Researcher: How does the starting nanobody sit on its target, a bacterial DUF5666 domain-containing protein?

Target: MRRALAIASALILPSAAFAHHSAIRFDLTIRDNRVSGIVKEWEPANPHTKIVLEITDEKGTRDVEFEGHSRNNYYRGGWRDGMVKVGDKITLIAAPTRDGSDGGYALGVITADGTRF

Starting design: QVKLEESGGGSVQTGGSLRLTCAASGRTEGIFVMGWFRQAPGKEREFVSGIFVEPGRTGYADSVKGRFTISRDNAKNTVDLQMNSLKPEDTAIYYCAAYALDYGTDPGEIEVYWGQGTQVTVSS

Structure prediction before any mutation:
């Protein structure tokens, strides 16, 4: 049986300077970690997309920021404007942080209707 | 398919330097991260350093931070790992890795490609 792992940490959002120093802080070798939540922000951008999900797990309900592929790379994978909206329940295939803190890198996105990009 | 070829390994004394190069060939258009892992005898393969193809943002394992520098040639599908102030504990086989997006039949999937490895030996 597959289990959804939600990673919880007190560190919600690293600063830009902190993120720079830990830029490859994600364990990209883990490709089967799934995180579901309600979209609070979806900001496709180059070089990387900002995603914020409201997540509920044993540590409570909180907003968690994820980094995702560039706008261009999601578009090449089939993403189009309107497919992800604030309030949607989506699942991320998210490479976790190496230190177990909140966050991850969204290798893939599964929309509420099951479309994957 | 992506093929990765490492070069630049060898033997040096403690405090020395080496520069590793990884060249990617084949279907490289989907590569979004390249990096280096290493494996010492009897240990698991561990992350060393990685670089996002765009915008060139880098990351390092704590054990190598400040001593190793990863860089990418913007015109080529190559990454280098400059290894300075080498220590005996850096002795390992170093593997290049490339993470590539699959835009074809499996959107949202990635492929991971590995090189064959290059030996780095640091003597006391």
């Amino acid at each position: 049986m597959r289990r959804a792992l939600a990673i919880a940490s007190a560190l919600i959002l690293p600063s830009a300077a902190f993120a720079h120093h830990s830029a490859i802080r994600f364990d990209l070798t883990i490709r089967d970690n799934r995180v579901s939540g309600i979209v609070k922000e979806w900001e496709p951008a180059n070089p990387h997309t900002k995603i914020v999900l409201e997540i509920t797990d044993e540590k409570g309900t909180r907003d968690v920021e994820f980094e995702g592929h560039s706008r261009n790379n999601y578009y090449r994978g089939g993403w189009r404007d309107g497919m992800v909206k604030v309030g949607d329940k989506i699942t991320l295939i998210a490479a976790p942080t190496r230190d177990g803190s909140d966050g991850g890198y969204a290798l893939g996105v599964i929309t509420a209707d099951g479309t994957r990009f | 398919q992506v093929k990765l070829e490492e070069s630049g390994g060898g033997s040096v004394q403690t405090g020395g330097s080496l520069r590793l190069t990884c060249a990617a060939s084949g279907r490289t258009e989907g590569i979004f991260v390249m990096g280096w892992f290493r494996q010492a005898p009897g240990k698991e393969r561990e992350f060393v350093s990685g670089i996002f193809v765009e915008p060139g943002r880098t990351g390092y394992a704590d054990s190598v931070k400040g001593r190793f520098t990863i860089s990418r040639d913007n015109a080529k599908n190559t990454v280098d790992l400059q290894m300075n102030s080498l220590k005996p504990e850096d002795t390992a086989i170093y593997y290049c890795a490339a993470y590539a997006l699959d835009y074809g039949t499996d959107p949202g999937e990635i492929e991971v490609y590995w090189g064959q490895g290059t030996q780095v030996t640091v003597s006391s």

Modeller: Structures and binding changes here are all computed, not measured, and numbering is sequential along each chain rather than by an antibody scheme. CDR1 and CDR2 cover the target's L28, H48, H69 and Y105. CDR3 reaches from target T29 and R31 to the helix bearing N73 and R76, while framework F37 and F47 add packing. This design is our first baseline.

Researcher: Would the replacement P107Y be worth keeping?

Modeller: No, predicted binding declines. P107 in CDR3 only grazes target G77, R116 and F117. The variant cannot be placed reliably, but the loop may depend on proline's rigidity.

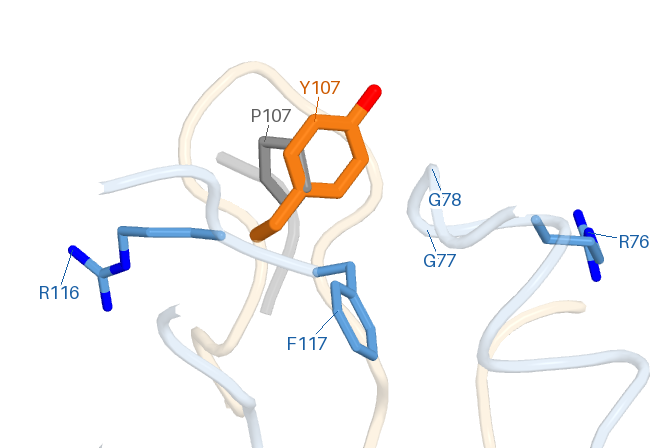
P107Y is shown near target R76, G77, R116 and F117, with the old side chain gray, the new one orange and target residues blue. These views use one predicted model apiece and draw its polar contacts as dashes; the description keeps to bonds found in a majority of the models.

Researcher: Would F32A with E109W tighten or loosen the grip?

Modeller: Loosen it greatly, the model predicts. The pair removes a CDR1 ring lying against target H69 and Y105, and a CDR3 salt bridge to target R116. No dependable pose emerges, and either loss could be responsible.

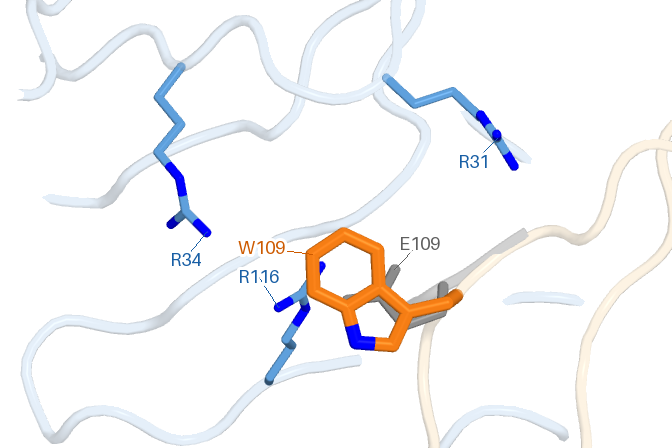
E109W is overlaid on the baseline pose near target R31, R34 and R116.

Researcher: Are F52L and Y103F together likely to reinforce the interaction?

Modeller: No, it is predicted to be undermined. F52 in CDR2 rests against target I24, H48 and Y105, and Y103 in CDR3 hydrogen-bonds to target N73. A ring and a hydroxyl go together, and the uncertain pose leaves their effects unresolved.

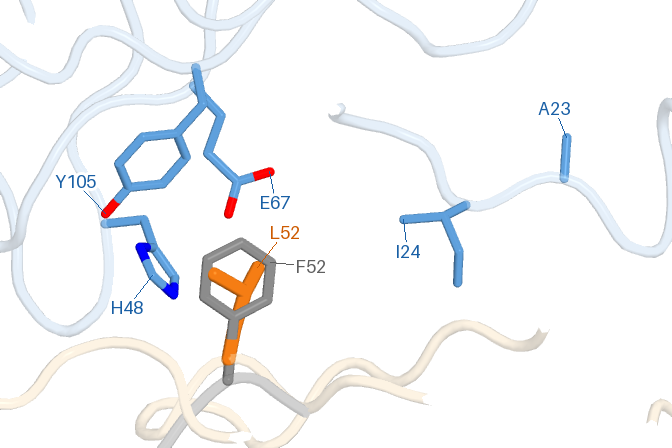
F52L is shown with target I24, H48 and Y105.

Researcher: Does F32S merit keeping?

Modeller: No, computed binding falls sharply, with no trustworthy pose. This trial isolates position 32, and suggests that a small polar side chain cannot replace the ring against target H69 and Y105.

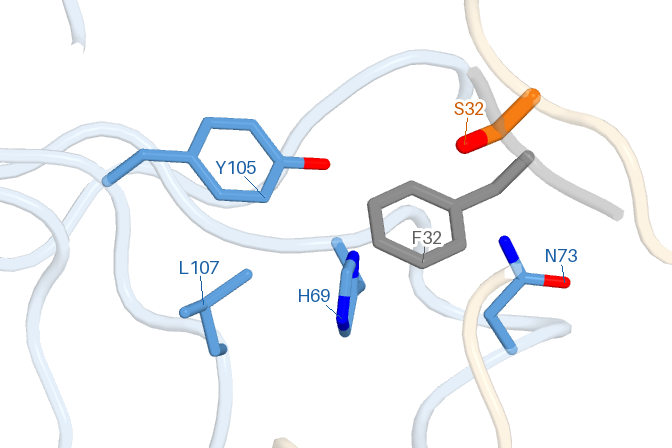
F32S is shown with target H69, N73, Y105 and L107.

Researcher: Would F52H with T58M make the hold tighter or looser?

Modeller: Looser, by prediction. Histidine is smaller and more polar than F52, while methionine enlarges a CDR2 residue that only brushes target A23 and I24. The pose is unreliable, and either could contribute.

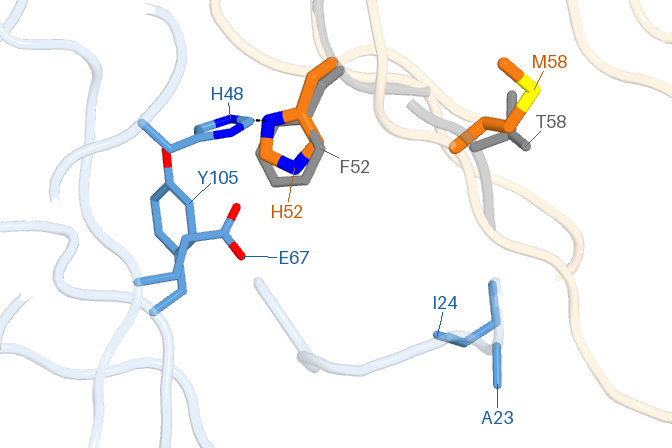
F52H and T58M are shown with target A23, I24, H48 and Y105.

Researcher: Is G108I likely to strengthen the interaction?

Modeller: No, the model expects it to be badly undermined. The binder's G108 skims target L107, G108, R116 and F117. The variant's placement is uncertain, but a branched side chain may crowd that surface or strain CDR3.

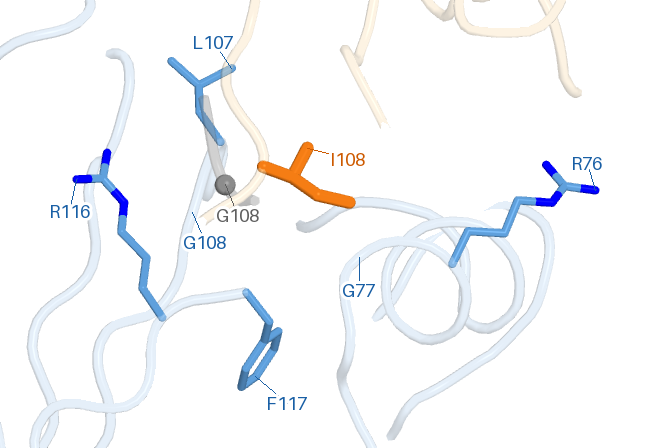
Binder G108I is overlaid on the baseline pose near target L107, G108, R116 and F117.

Researcher: If R57L were adopted, would it help binding?

Modeller: No, predicted binding drops. Leucine keeps this CDR2 position's contact with target A23 but cannot form the salt bridge to target E67, the probable cost. Binder Y99 also loses target T29.

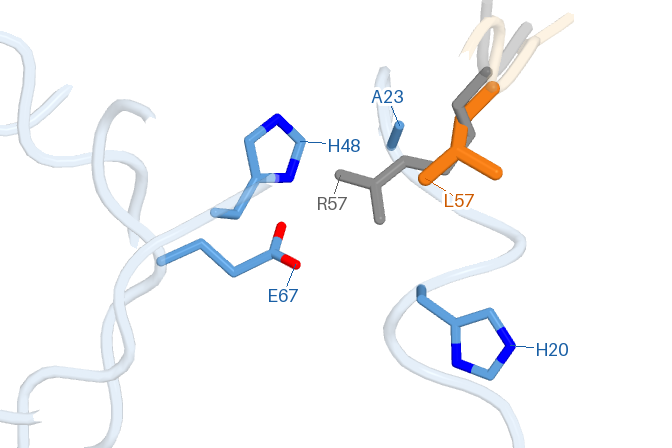
R57L is shown with target A23, H48 and E67.

Researcher: Would F52G tighten or loosen the grip?

Modeller: It is predicted to loosen it drastically, leaving no credible pose. Glycine offers no side chain to target I24, H48 and Y105. Together with the leucine and histidine trials, this suggests the site wants a large hydrophobic ring.

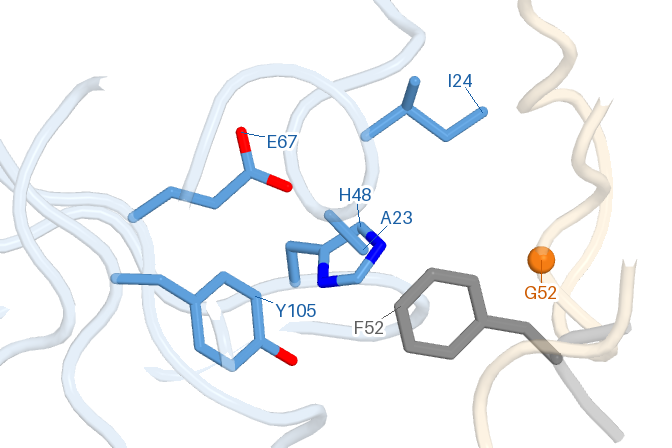
F52G is shown with target I24, H48 and Y105.

Researcher: Is the interaction likely to be reinforced by Y103F with I110V?

Modeller: Yes, it is predicted to be, and both enter the baseline. F103 gives up the hydrogen bond to target N73 but lies against R76 and G77. In CDR3, V110 retains isoleucine's backbone hydrogen bond to target R31 and its packing with R31 and L107. Neither earns sole credit, but the hydroxyl looks dispensable, which points to F52L in the earlier pairing.

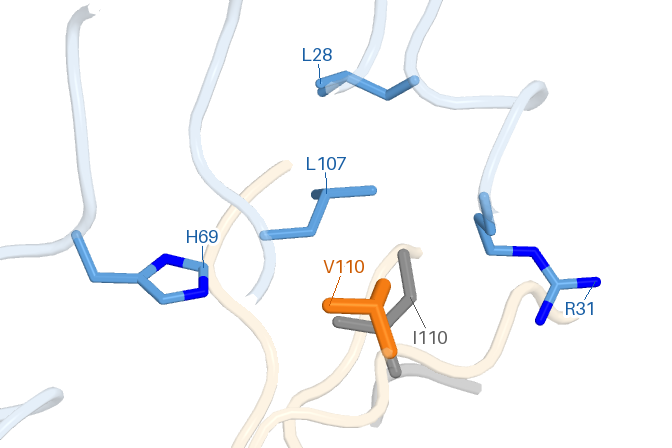
I110V is shown with target L28, R31, H69 and L107.

Researcher: Would V112I be worth keeping?

Modeller: Yes, predicted binding improves, so it joins the baseline. Valine at this CDR3 position touches target R31, and isoleucine reaches T29 too. The extra carbon probably fills spare room.

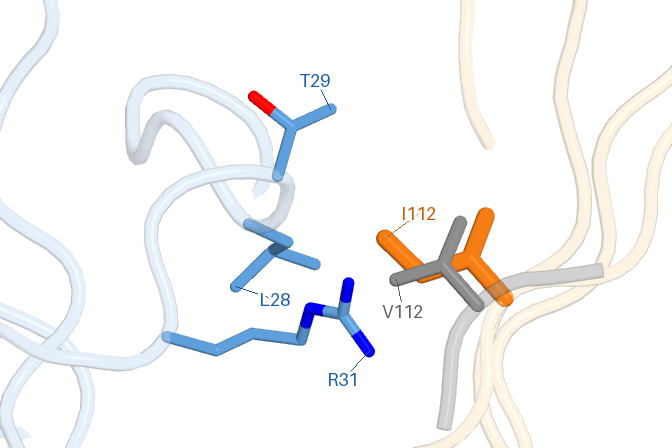
V112I is shown with target L28, T29 and R31.

Researcher: Would V33F with P55S firm up or relax the hold?

Modeller: Firm it up, in the model, and both are carried forward. F33 in CDR1 adds target A23 to valine's contact with L28, while S55 in CDR2 still meets target P47. Binder F52 gains target L28, and hydrogen bonds appear from binder E54 to target S70 and from binder E29's backbone to target R76. Fuller hydrophobic packing, a more flexible CDR2, or both could explain it.

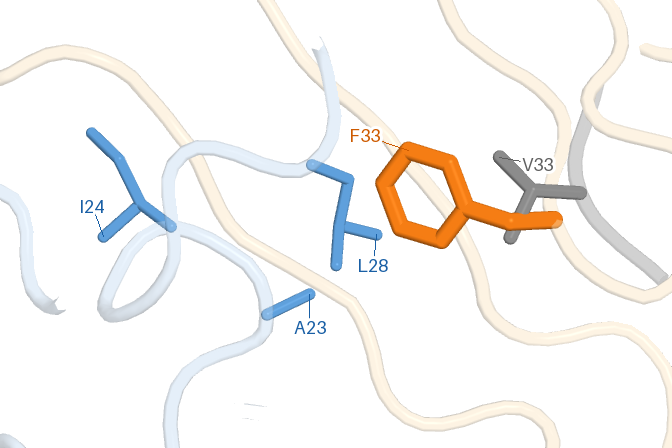
V33F is shown with target A23, I24 and L28.

Researcher: Are F103Y and G108P likely to bolster the interaction?

Modeller: No, it is predicted to suffer heavily. Tyrosine restores the hydrogen bond to target N73. Proline meets target G77 and F117, but the backbone hydrogen bond that binder G108 now makes to target R116 disappears. Binder E109 also loses its salt bridge to R116, and binder I112 leaves target T29. Given the G108I result, I suspect the loss of glycine, though this trial does not isolate it.

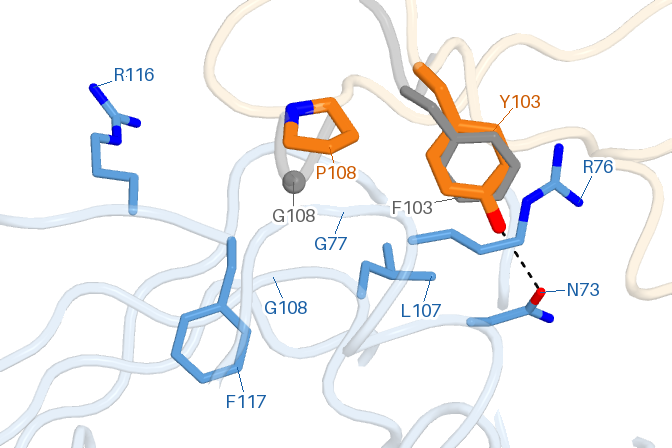
Binder F103Y and G108P are shown with target N73, R76, G77, R116 and F117.

Researcher: Does D106K deserve a place?

Modeller: Yes, computed binding improves, and the baseline takes it. Neither residue at this CDR3 position touches the target steadily, and the backbone hydrogen bonds from binder E29 to target R76 and binder G108 to target R116 vanish. The contacts do not explain the gain.

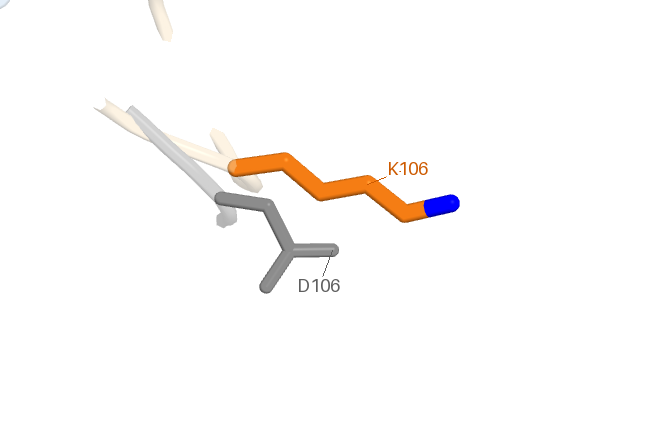
D106K is shown with no target residue close enough to draw.

Researcher: Would F32I with F103W tighten or loosen the grip?

Modeller: Loosen it, by prediction. Isoleucine only grazes target H69 and Y105, where F32 sat snugly. Tryptophan keeps contact with target R76 and hydrogen-bonds to the backbone of N73, but binder Y99 and V110 lose packing on target T29 and R31, respectively. Losing the ring at 32 is a plausible cause, though tryptophan may share the blame.

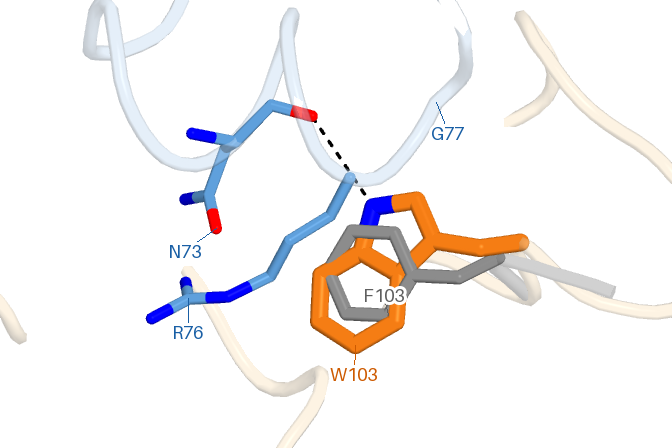
F103W is shown with target N73, R76 and G77.

Researcher: Is E54N likely to reinforce the interaction?

Modeller: No, the model has it weakening. E54 in CDR2 hydrogen-bonds to target S70, whereas asparagine merely brushes P47, S70 and N73. The shorter, neutral side chain seems unable to hold that bond.

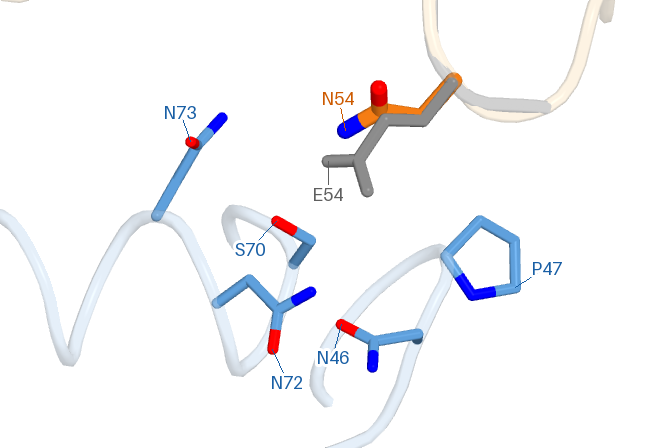
E54N is shown with target P47, S70 and N73.

Researcher: Would F33I be worth adopting?

Modeller: No, predicted binding declines. Isoleucine loses target A23 and hardly reaches L28, while binder F52 and Y99 lose target L28 and T29, respectively. The ring appears to support its neighbours' packing as well as its own.

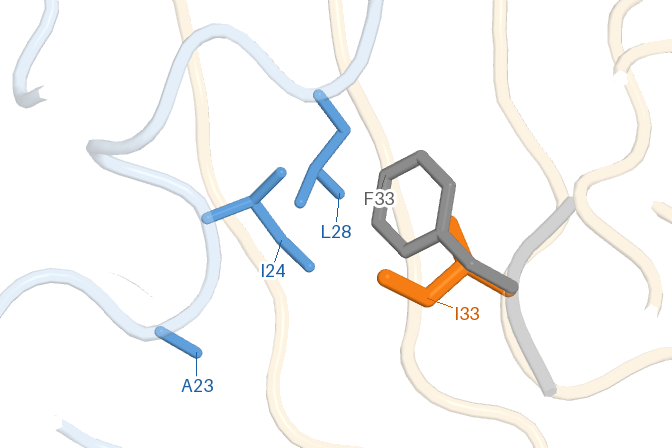
F33I is shown with target A23, I24 and L28.

Researcher: Would F33I with G59Y make the grip tighter or looser?

Modeller: Much looser, the model predicts. I33 touches target L28 but not A23. G59 in CDR2 skims target S22 to I24, and tyrosine instead meets R25. Binder F47 loses target I24, alongside the same F52 and Y99 losses. The fall exceeds that of F33I alone, so the added bulk probably disturbs a close approach.

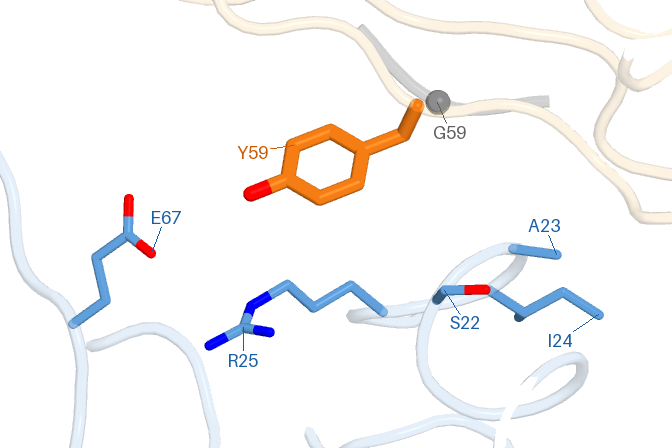
G59Y is shown with target S22, A23, I24 and R25.

Researcher: Which design comes out best overall?

Modeller: The one carrying V33F, P55S, Y103F, D106K, I110V and V112I. Its interface is confidently modelled, and its predicted binding is far better than the start's.

Final design: QVKLEESGGGSVQTGGSLRLTCAASGRTEGIFFMGWFRQAPGKEREFVSGIFVESGRTGYADSVKGRFTISRDNAKNTVDLQMNSLKPEDTAIYYCAAYALDFGTKPGEVEIYWGQGTQVTVSS

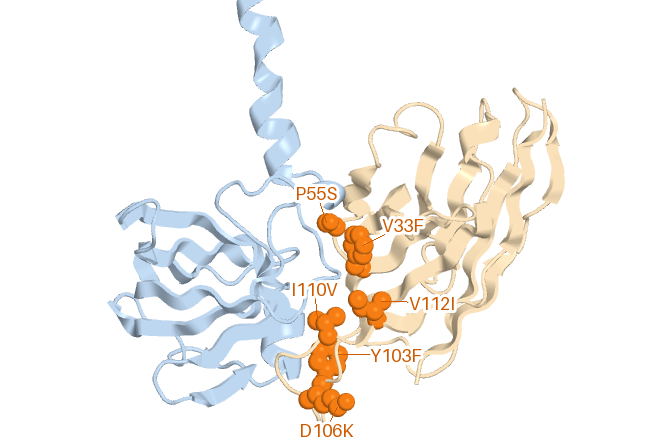
The whole final complex is shown with the target pale blue, the binder pale orange and side chains that differ from the start as orange spheres.

Researcher: What does this target want from a binder?

Modeller: The predictions favor phenylalanines at binder positions 32, 33 and 52, covering the target's A23, L28, H48, H69 and Y105. Around them, they favor arginine at 57 for target E67, glutamate at 54 for target S70, and isoleucine at 112 for target T29 and R31. Phenylalanine at 103, against target N73 and R76, and valine at 110, against target R31 and L107, are favored as a pair. Lysine at 106 is preferred to aspartate for reasons the contacts leave open.

They argue against shrinking the rings at 32, 33 and 52, giving up the polar partners of target E67 and S70, swapping binder P107 for tyrosine, or adding bulk at binder G59 and G108, where the backbone seems to need a close approach.